# Two helices against a response regulator: a residue-by-residue walk-through

The target is a two-component response regulator from Leeuwenhoekiella.

Target sequence: MNLKPIKVMLVDDQKMANFITRKLIEVTGFSTEVVDYTVPQEALLDLSNTNPDLIFLDLNMPEVNGWQFLEVLTEKQNQTQVVIVTSSTSIHDKEKAQKYAQVIDFLEKPLTKNTILSLKSKLDLAG

Starting binder, a 63-residue minibinder: SKEEAIEKMLKIIFIYMEKFKKIQKREKNGKLSKEEAERKQDRIMEEFDRQIEEVKKEAEENN

Backbone model:
């Protein structure tokens, strides 16, 4: 039986959003190894050290938005699976997310227990 | 029960999400400075942690 924990990286410029998402992840038992970043450039620099299994990525961030973050992942040939978590739910954003194969889901804030737990089956199957 | 404790903690998370939204709205509307909003957010995070720990402690005592 596999006991390896899921490593989660959170990238959101709002520290309260990271705080809430981390607590939800912990309370639901989804992961006990969570790192978070309010500066997406720092998250990108730390990828090789953190080596996350899953990235929760906000779209609307200043300077480096979520789309630019995804493009840098592609340039680095980093295939870490991503779930987009955003308060912006335009149809165009959802369609755009589909062009990134490493994006396994597109979720609207606020997250719920059920949406967090549903990711486990998607991650296992993709990995 | 463990399930009851998890449900209580999820309710606390939801309540504190609403408090966070109110602070952001007041900052966006100019009723709070950036520094005031940050101090309120820090206080809210501390309150949250205390309430979560209380629920965990209560659940352990009832087992």
């Amino acid at each position: 039986m596999n006991l390896k924990p899921i490593k989660v990286m959170l990238v959101d410029d709002q520290k309260m959003a990271n705080f809430i998402t981390r607590k939800l992840i912990e309370v639901t038992g989804f992961s006990t190894e969570v790192v978070d970043y309010t500066v997406p450039q720092e998250a990108l620099l730390d990828l090789s050290n953190t080596n996350p299994d899953l990235i929760f990525l906000d779209l609307n961030m200043p300077e480096v938005n979520g789309w630019q973050f995804l493009e840098v992942l592609t340039e680095k040939q980093n295939q870490t699976q991503v779930v987009i978590v955003t308060s912006s739910t335009s149809i165009h954003d959802k369609e755009k997310a589909q062009k990134y194969a490493q994006v396994i889901d597109f979720l609207e804030k606020p997250l719920t227990k059920n949406t967090i737990l549903s990711l486990k089956s998607k991650l296992d199957l993709a990995g | 029960s463990k399930e009851e404790a998890i449900e209580k903690m999820l309710k606390i998370i939801f309540i504190y999400m609403e408090k966070f939204k109110k602070i952001q709205k007041r900052e966006k509307n100019g009723k709070l400075s950036k520094e005031e909003a940050e101090r309120k957010q820090d206080r809210i995070m501390e309150e949250f942690d205390r309430q979560i720990e209380e629920v965990k402690k209560e659940a352990e005592e009832n087992n």

Every structure and every effect on binding described here is computed by a structure prediction model; these are reasonable guesses, not measurements.

## Both helices near the target's M16, F19 and K23

Round 1 makes three edits. M9->L is in helix 1, where M9 rests against the target's V27. I44->V and D49->H are in helix 2: I44 only grazes the target's M16, while D49 packs against F19 and forms a salt bridge with K23. Computed binding goes down, and the parent sequence stays as it was. L9 keeps V27 and V44 now packs on M16, but H49 has only slight contact with F19 and K23. Losing a negative charge beside a lysine is a likely cause, though the three edits are not separated.

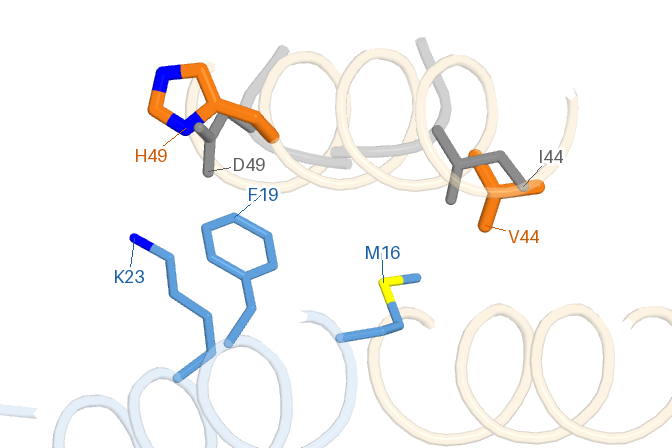
Edits D49->H and I44->V near the target's M16, F19 and K23, with the old side chains in gray, the new ones in orange and the target in blue. Throughout, dashed lines are the polar contacts of just the one model drawn; the description keeps to bonds found in a majority of the models.

Round 2 combines E3->R, K31->L and Q41->V. E3, in helix 1, and K31, in the loop, have no steady contact with the target; Q41, in helix 2, packs on M16. The set scores level with the parent sequence, which is kept. V41 still covers M16, L31 touches nothing, and R3 sits close to the target's K113, a like charge. With so little contact changed, a flat result is unsurprising.

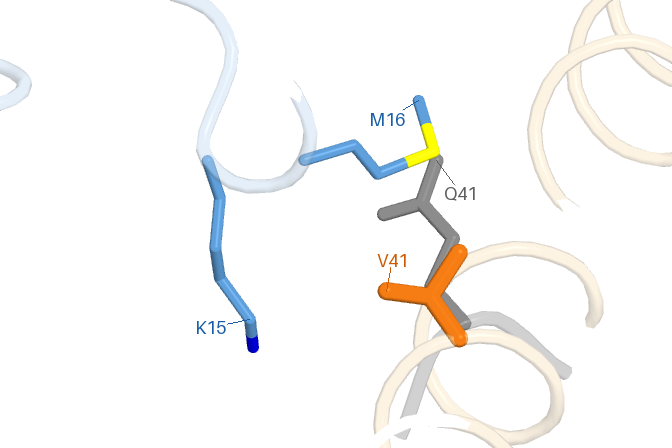
Edit Q41->V beside the target's K15 and M16.

Round 3 pairs M17->T in helix 1 with F48->V in helix 2. M17 packs on the target's I20 and P110, and F48 on F19 and K23. The pair is predicted to bind better, so both edits are carried forward. T17 keeps both of its neighbors; V48 keeps F19 but gives up K23, while the binder's I44 gains M16. The smaller side chains may simply fit more easily, but the contacts alone do not settle it.

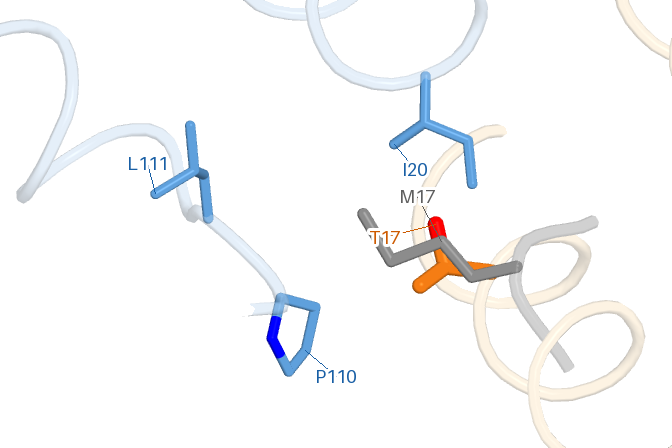
Edit M17->T near the target's I20, P110 and L111.

Round 4 brings Y16->F and Q24->D in helix 1 and Q41->R in helix 2. Y16 and Q24 make only marginal contact, with the target's M16 and Q14 respectively, and Q41 packs on M16. The calculation disfavors the set, and the parent sequence stands. R41 still lies on M16, but F16 and D24 have no steady contact, and the binder's I44 loses M16. This thinner contact may explain the drop, without showing which edit matters most.

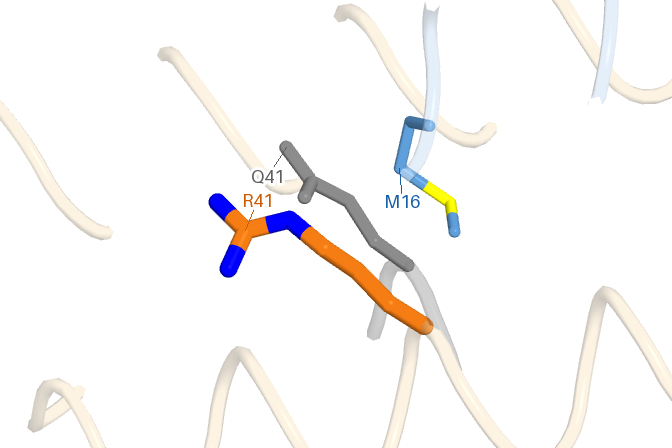
Edit Q41->R beside the target's M16.

Round 5 changes I13->T and F20->L in helix 1 and D42->E in helix 2. I13 packs on the target's K23, L24 and V27, F20 on M16 and I20, and D42 forms a salt bridge with K15. Computed binding falls sharply, and none of the edits is kept. L20 and E42 hold their contacts, whereas T13 just brushes K23. Threonine is smaller and more polar than isoleucine, so lost greasy contact at position 13 is a plausible reason.

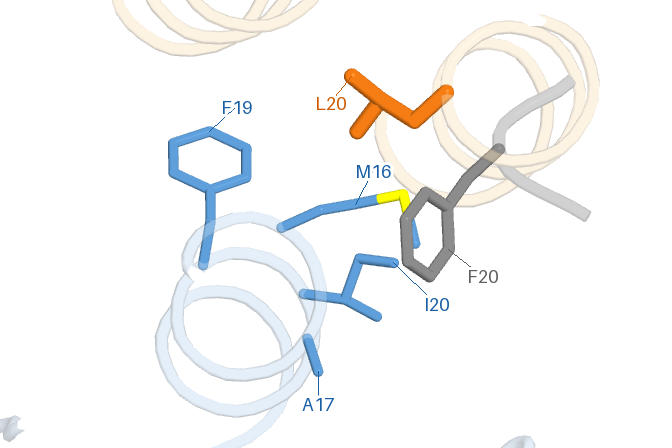
Edit F20->L near the target's M16, A17, F19 and I20.

## The end near the target's V27 and K113

Round 6 consists of I6->K and L10->F in helix 1 and I52->F in helix 2. I6 barely reaches the target's V27, L10 packs on V27 and K113, and I52 scarcely meets K23. The set is predicted to strengthen binding, and all three edits join the parent sequence. F10 now also covers L24 and T28, F52 packs on K23 and V27, and K6 lies along V27. Elsewhere, the binder's K56 forms a salt bridge with the target's E26. The larger aromatic rings probably help by covering more surface.

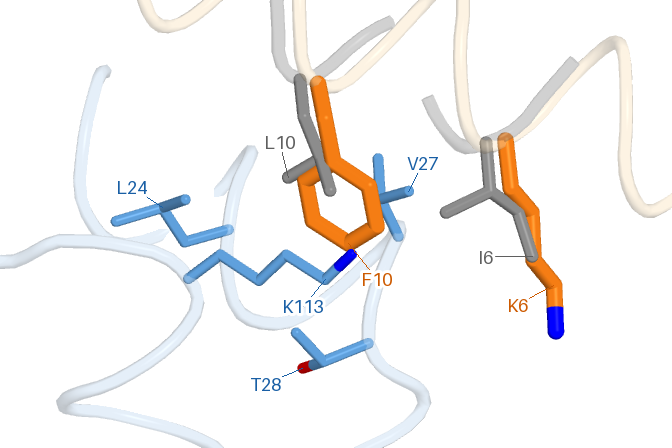
Edits L10->F and I6->K near the target's L24, V27, T28 and K113.

Round 7 places tyrosine at three positions: I13->Y, F20->Y and Q41->Y. In the parent sequence I13 packs on the target's K23 and L24, F20 on M16 and I20, and Q41 on M16. The result scores below the parent sequence, which remains. Y13 gains I20 and a hydrogen bond to the backbone of L111 but loses K23; Y20 and Y41 keep their contacts, while F10 loses L24. The new hydrogen bond evidently does not make up for whatever the set costs, perhaps because polar hydroxyls suit this greasy surface poorly.

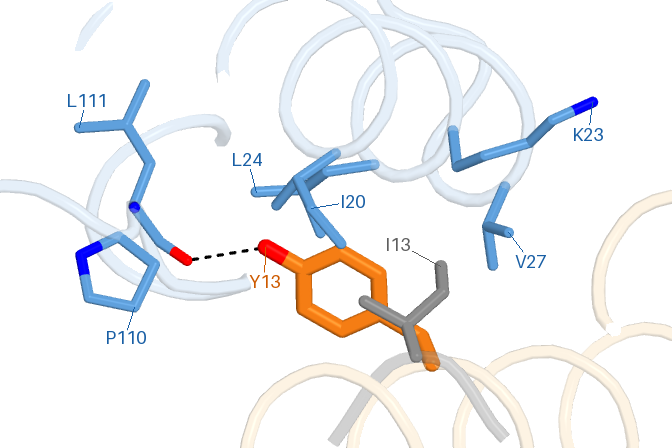
Edit I13->Y near the target's I20, K23, L24, V27, P110 and L111.

Round 8 includes M9->L, Y16->A and Q41->V. M9 packs on the target's V27, Y16 barely touches M16, and Q41 packs on M16. Computed binding goes up, and the three edits are carried forward. L9 and V41 keep their contacts, and A16 now grazes I20. The binder's I13 gains I20, though T17 loses I20 and K21 loses P110. Trimming Y16 may give I13 more room, but the contacts are mixed and no single edit can take the credit.

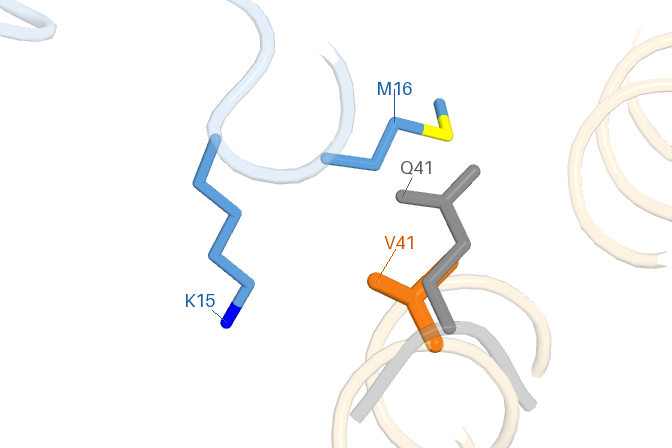
Edit Q41->V beside the target's K15 and M16.

Round 9 tries L9->I, I13->V and Q24->R, all in helix 1. L9 packs on the target's V27, I13 on I20, K23 and L24, and Q24 packs on M16 and hydrogen-bonds to Q14. The set is strongly disfavored by the calculation and is dropped. I9 keeps V27, V13 loses K23, and R24 loses its hydrogen bond; the binder's F52 also lets go of V27. Valine is shorter than isoleucine, which may account for part of the loss.

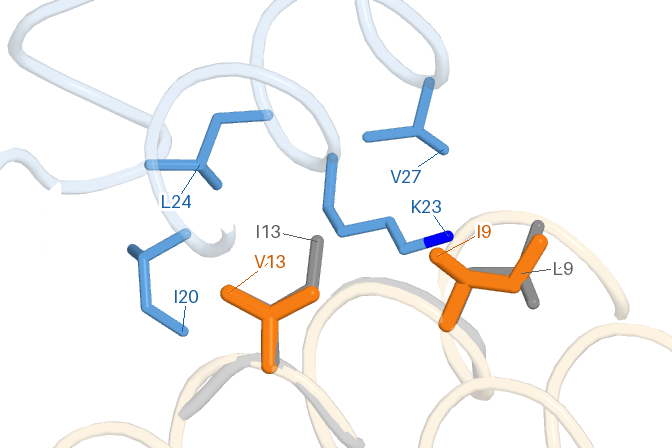
Edits I13->V and L9->I near the target's I20, K23, L24 and V27.

## The end near the target's Q14, K15 and M16

Round 10 has F20->W, K25->A and E38->D. F20 packs on the target's M16, F19 and I20, K25 has no steady contact, and E38, in helix 2, forms a salt bridge with K15. Computed binding hardly moves, and the parent sequence is retained. W20 shifts to Q14, M16, A17 and P110, giving up F19 and I20, while the shorter D38 loses K15. Gains and losses may roughly cancel.

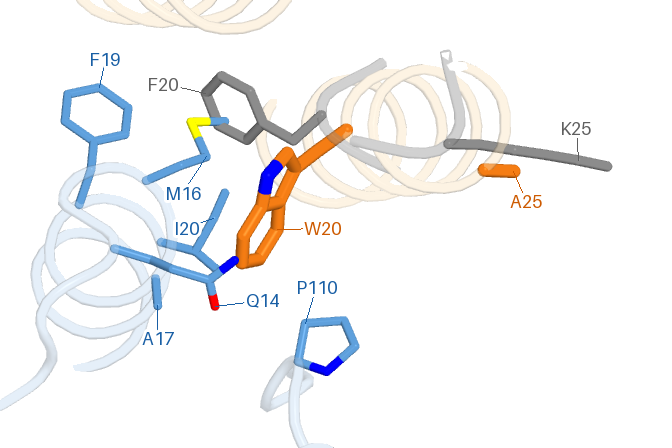
Edits F20->W and K25->A near the target's Q14, M16, A17, F19, I20 and P110.

Round 11 joins F10->L, T17->K and E38->V. F10 packs on the target's L24, V27, T28 and K113, T17 on P110, and E38 is paired with K15. The set is predicted to weaken binding, and the parent sequence holds. L10 reaches only V27 and K113, K17 trades P110 for I20 and a hydrogen bond to the backbone of L111, and V38 barely meets K15. Leucine's smaller size probably costs contact at position 10.

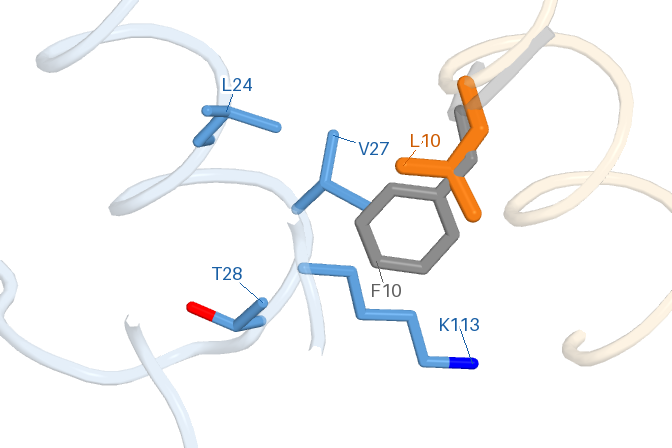
Edit F10->L near the target's L24, V27, T28 and K113.

Round 12 holds two helix 2 edits, E38->Q and D49->E. E38 bridges to the target's K15; D49 packs on F19 and bridges to K23. The pair comes out even with the parent sequence, which is kept. Q38 only skims K15, but E49 preserves both of D49's contacts. Keeping the negative charge at position 49 may be why little changes.

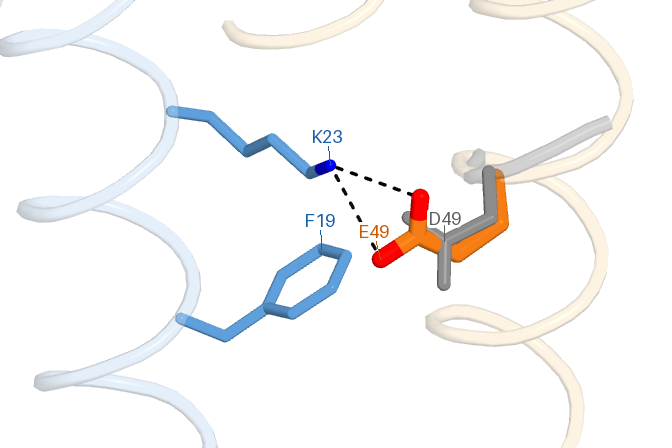
Edit D49->E beside the target's F19 and K23.

Round 13 contains F10->Y, Q24->N and V48->F. F10 packs on the target's L24, V27, T28 and K113, Q24 packs on M16 and hydrogen-bonds to Q14, and V48 packs on F19. The trio is predicted to bind worse and is set aside. Yet every one of those contacts survives, and the binder's V41 even gains K15. The contacts do not explain this result.

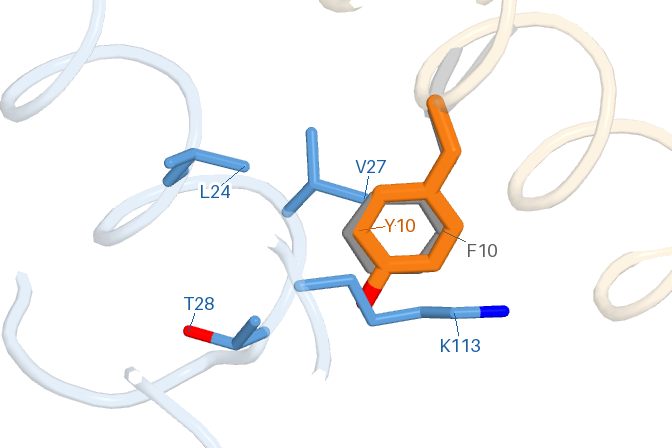
Edit F10->Y near the target's L24, V27, T28 and K113.

## The middle of helix 1, positions 13 and 20

Round 14 sets I13->M beside F20->E. I13 packs on the target's I20, K23 and L24, and F20 on M16, F19 and I20. Computed binding goes down again, and the parent sequence is unchanged. M13 retains all its neighbors, but E20 keeps only M16. A charged glutamate is a poor stand-in for a greasy ring, which probably contributes.

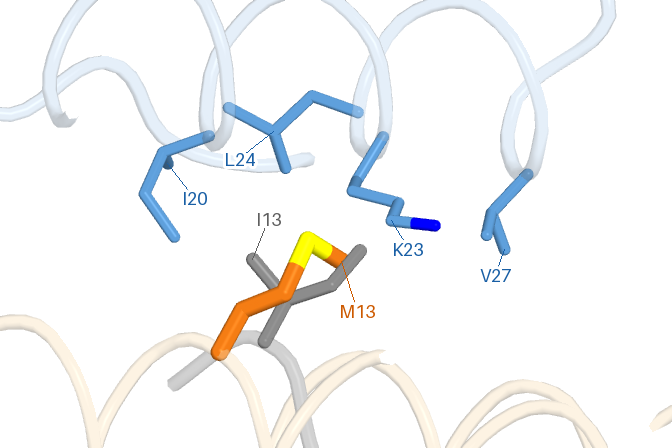
Edit I13->M near the target's I20, K23, L24 and V27.

Round 15 features I13->W, F20->R and, in helix 2, M45->V. The first two start from the contacts just described; M45 packs on the target's F19. The set scores far below the parent sequence and is discarded. W13 keeps its packing and adds a hydrogen bond to the backbone of I20, R20 hydrogen-bonds to Q14 but loses F19, and V45 stays on F19. More contact is not better here; a charge replacing F20's ring may again be part of the trouble.

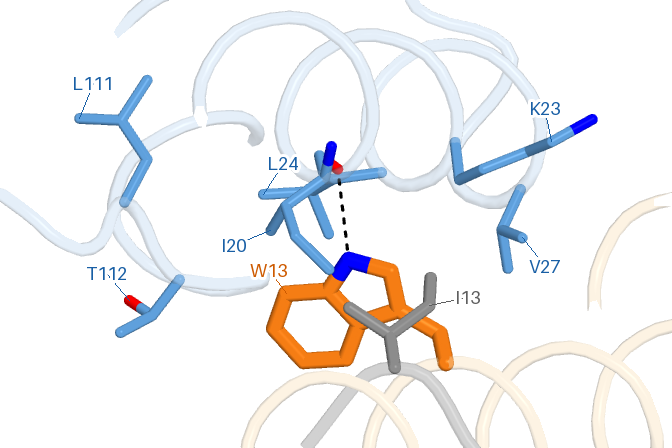
Edit I13->W near the target's I20, K23, L24, V27, L111 and T112.

## Aromatic positions, chain ends and the loop

Round 16 swaps two rings for polar chains: F10->Q and F52->K. F10 packs on the target's L24, V27, T28 and K113, and F52 on K23 and V27. The prediction is much weaker binding, and the parent sequence survives. Q10 touches only K113. K52 bridges to E26, but K56 loses that same bridge, and K52 sits close to K23, a like charge. Lost greasy cover is the likeliest reason.

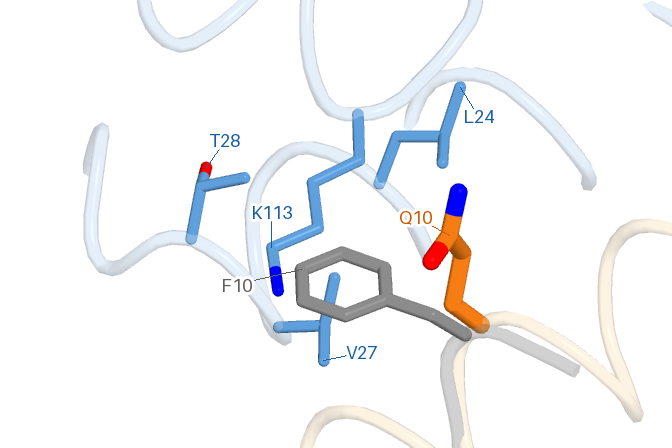
Edit F10->Q near the target's L24, V27, T28 and K113.

Round 17 covers K34->P, K56->R and K57->R in helix 2. K56 has a salt bridge with the target's E26; K34 and K57 make no steady contact. Computed binding is essentially unchanged, and the edits are not adopted. R56 keeps the bridge and also packs on E26, as expected when one positive charge replaces another.

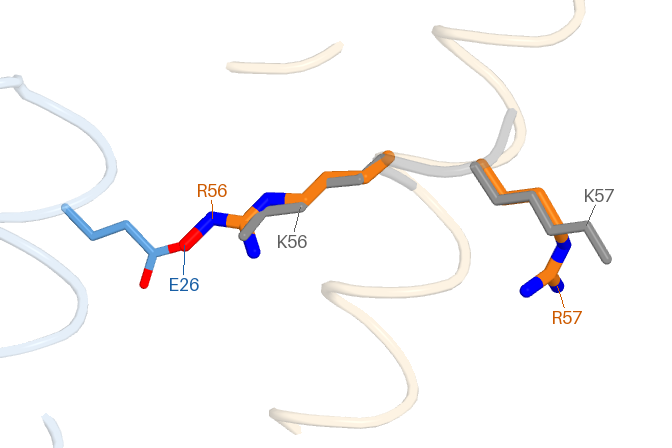
Edits K56->R and K57->R near the target's E26.

Round 18 alters E18->L, K31->I and K34->P, none of which replaces a residue in steady contact with the target. The calculation sees no real difference, and the parent sequence stays. The new residues touch nothing either, which fits.

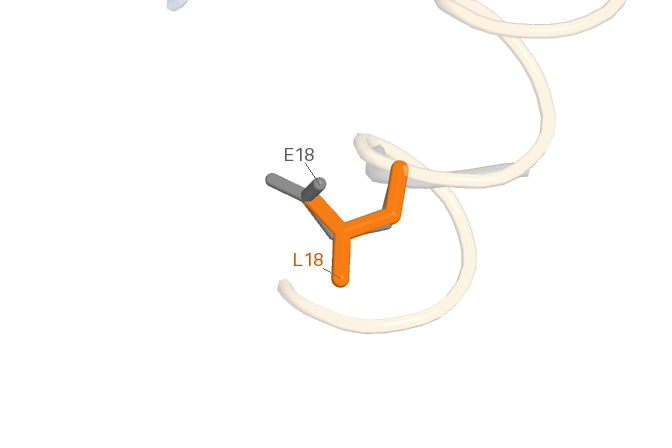
Edit E18->L, with no target residue close enough to be drawn.

Round 19 unites F10->A, Q24->Y and F52->M. F10 and F52 have the contacts given for round 16, and Q24 packs on the target's M16 and hydrogen-bonds to Q14. The set is predicted to bind worse, so the parent sequence remains. A10 keeps only K113, M52 loses V27, and Y24 packs on Q14 without the hydrogen bond. Alanine's small size probably leaves L24, V27 and T28 less covered.

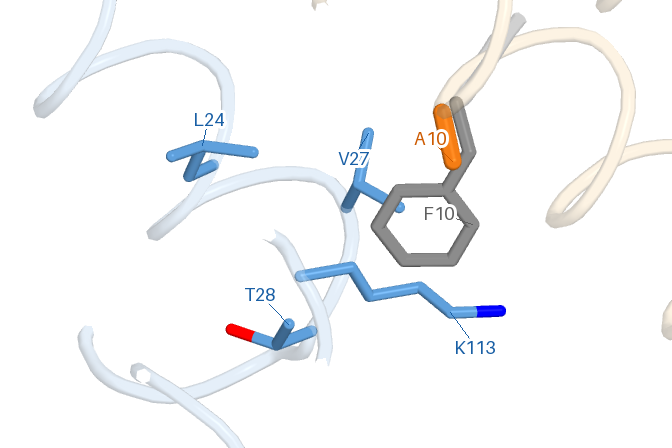
Edit F10->A near the target's L24, V27, T28 and K113.

The best design is therefore the parent sequence as it stood after round 8, predicted to bind far better than the start.

Final binder: SKEEAKEKLFKIIFIATEKFKKIQKREKNGKLSKEEAERKVDRIMEEVDRQFEEVKKEAEENN

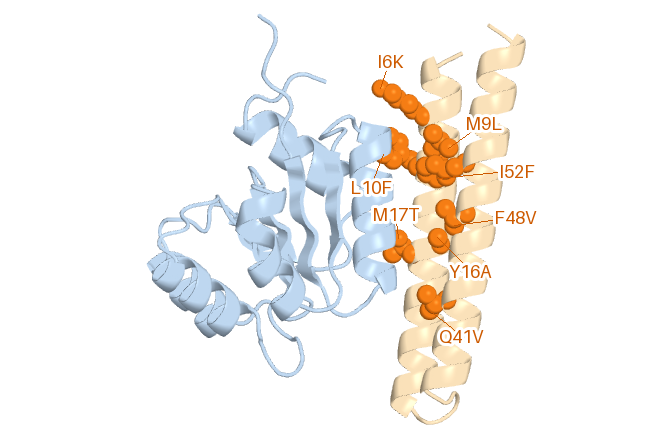
The whole final complex, target in pale blue and binder in pale orange, with side chains that differ from the start shown as orange spheres.

## What this target wants from a binder

The predictions favor a greasy strip on helix 1, framed by charges. Position 10 wants phenylalanine: sets carrying leucine, tyrosine, glutamine or alanine there all score lower. Position 13 wants isoleucine, since threonine, tyrosine, valine, methionine and tryptophan all appear in losing sets. Position 20 wants a large ring without charge; tryptophan is in a neutral set, glutamate and arginine in losing ones. Because these edits came in groups, each lesson is a tendency, not proof.

On helix 2, phenylalanine at 52 and small, greasy valines at 41 and 48 belong to the best design. An acid at 49 suits the target's K23, and a positive charge at 56 suits E26. D42 pairs with K15; the bridge from E38 to K15 looks less essential, as two sets that lose it score level. On helix 1, Q24 is worth keeping, because all four replacements sit in losing sets.

What to avoid is polar or charged chains in the greasy strip, and trust in contact alone: extra hydrogen bonds at position 13 accompany worse predictions. Positions 18, 31 and 34, away from the target, appear free to vary.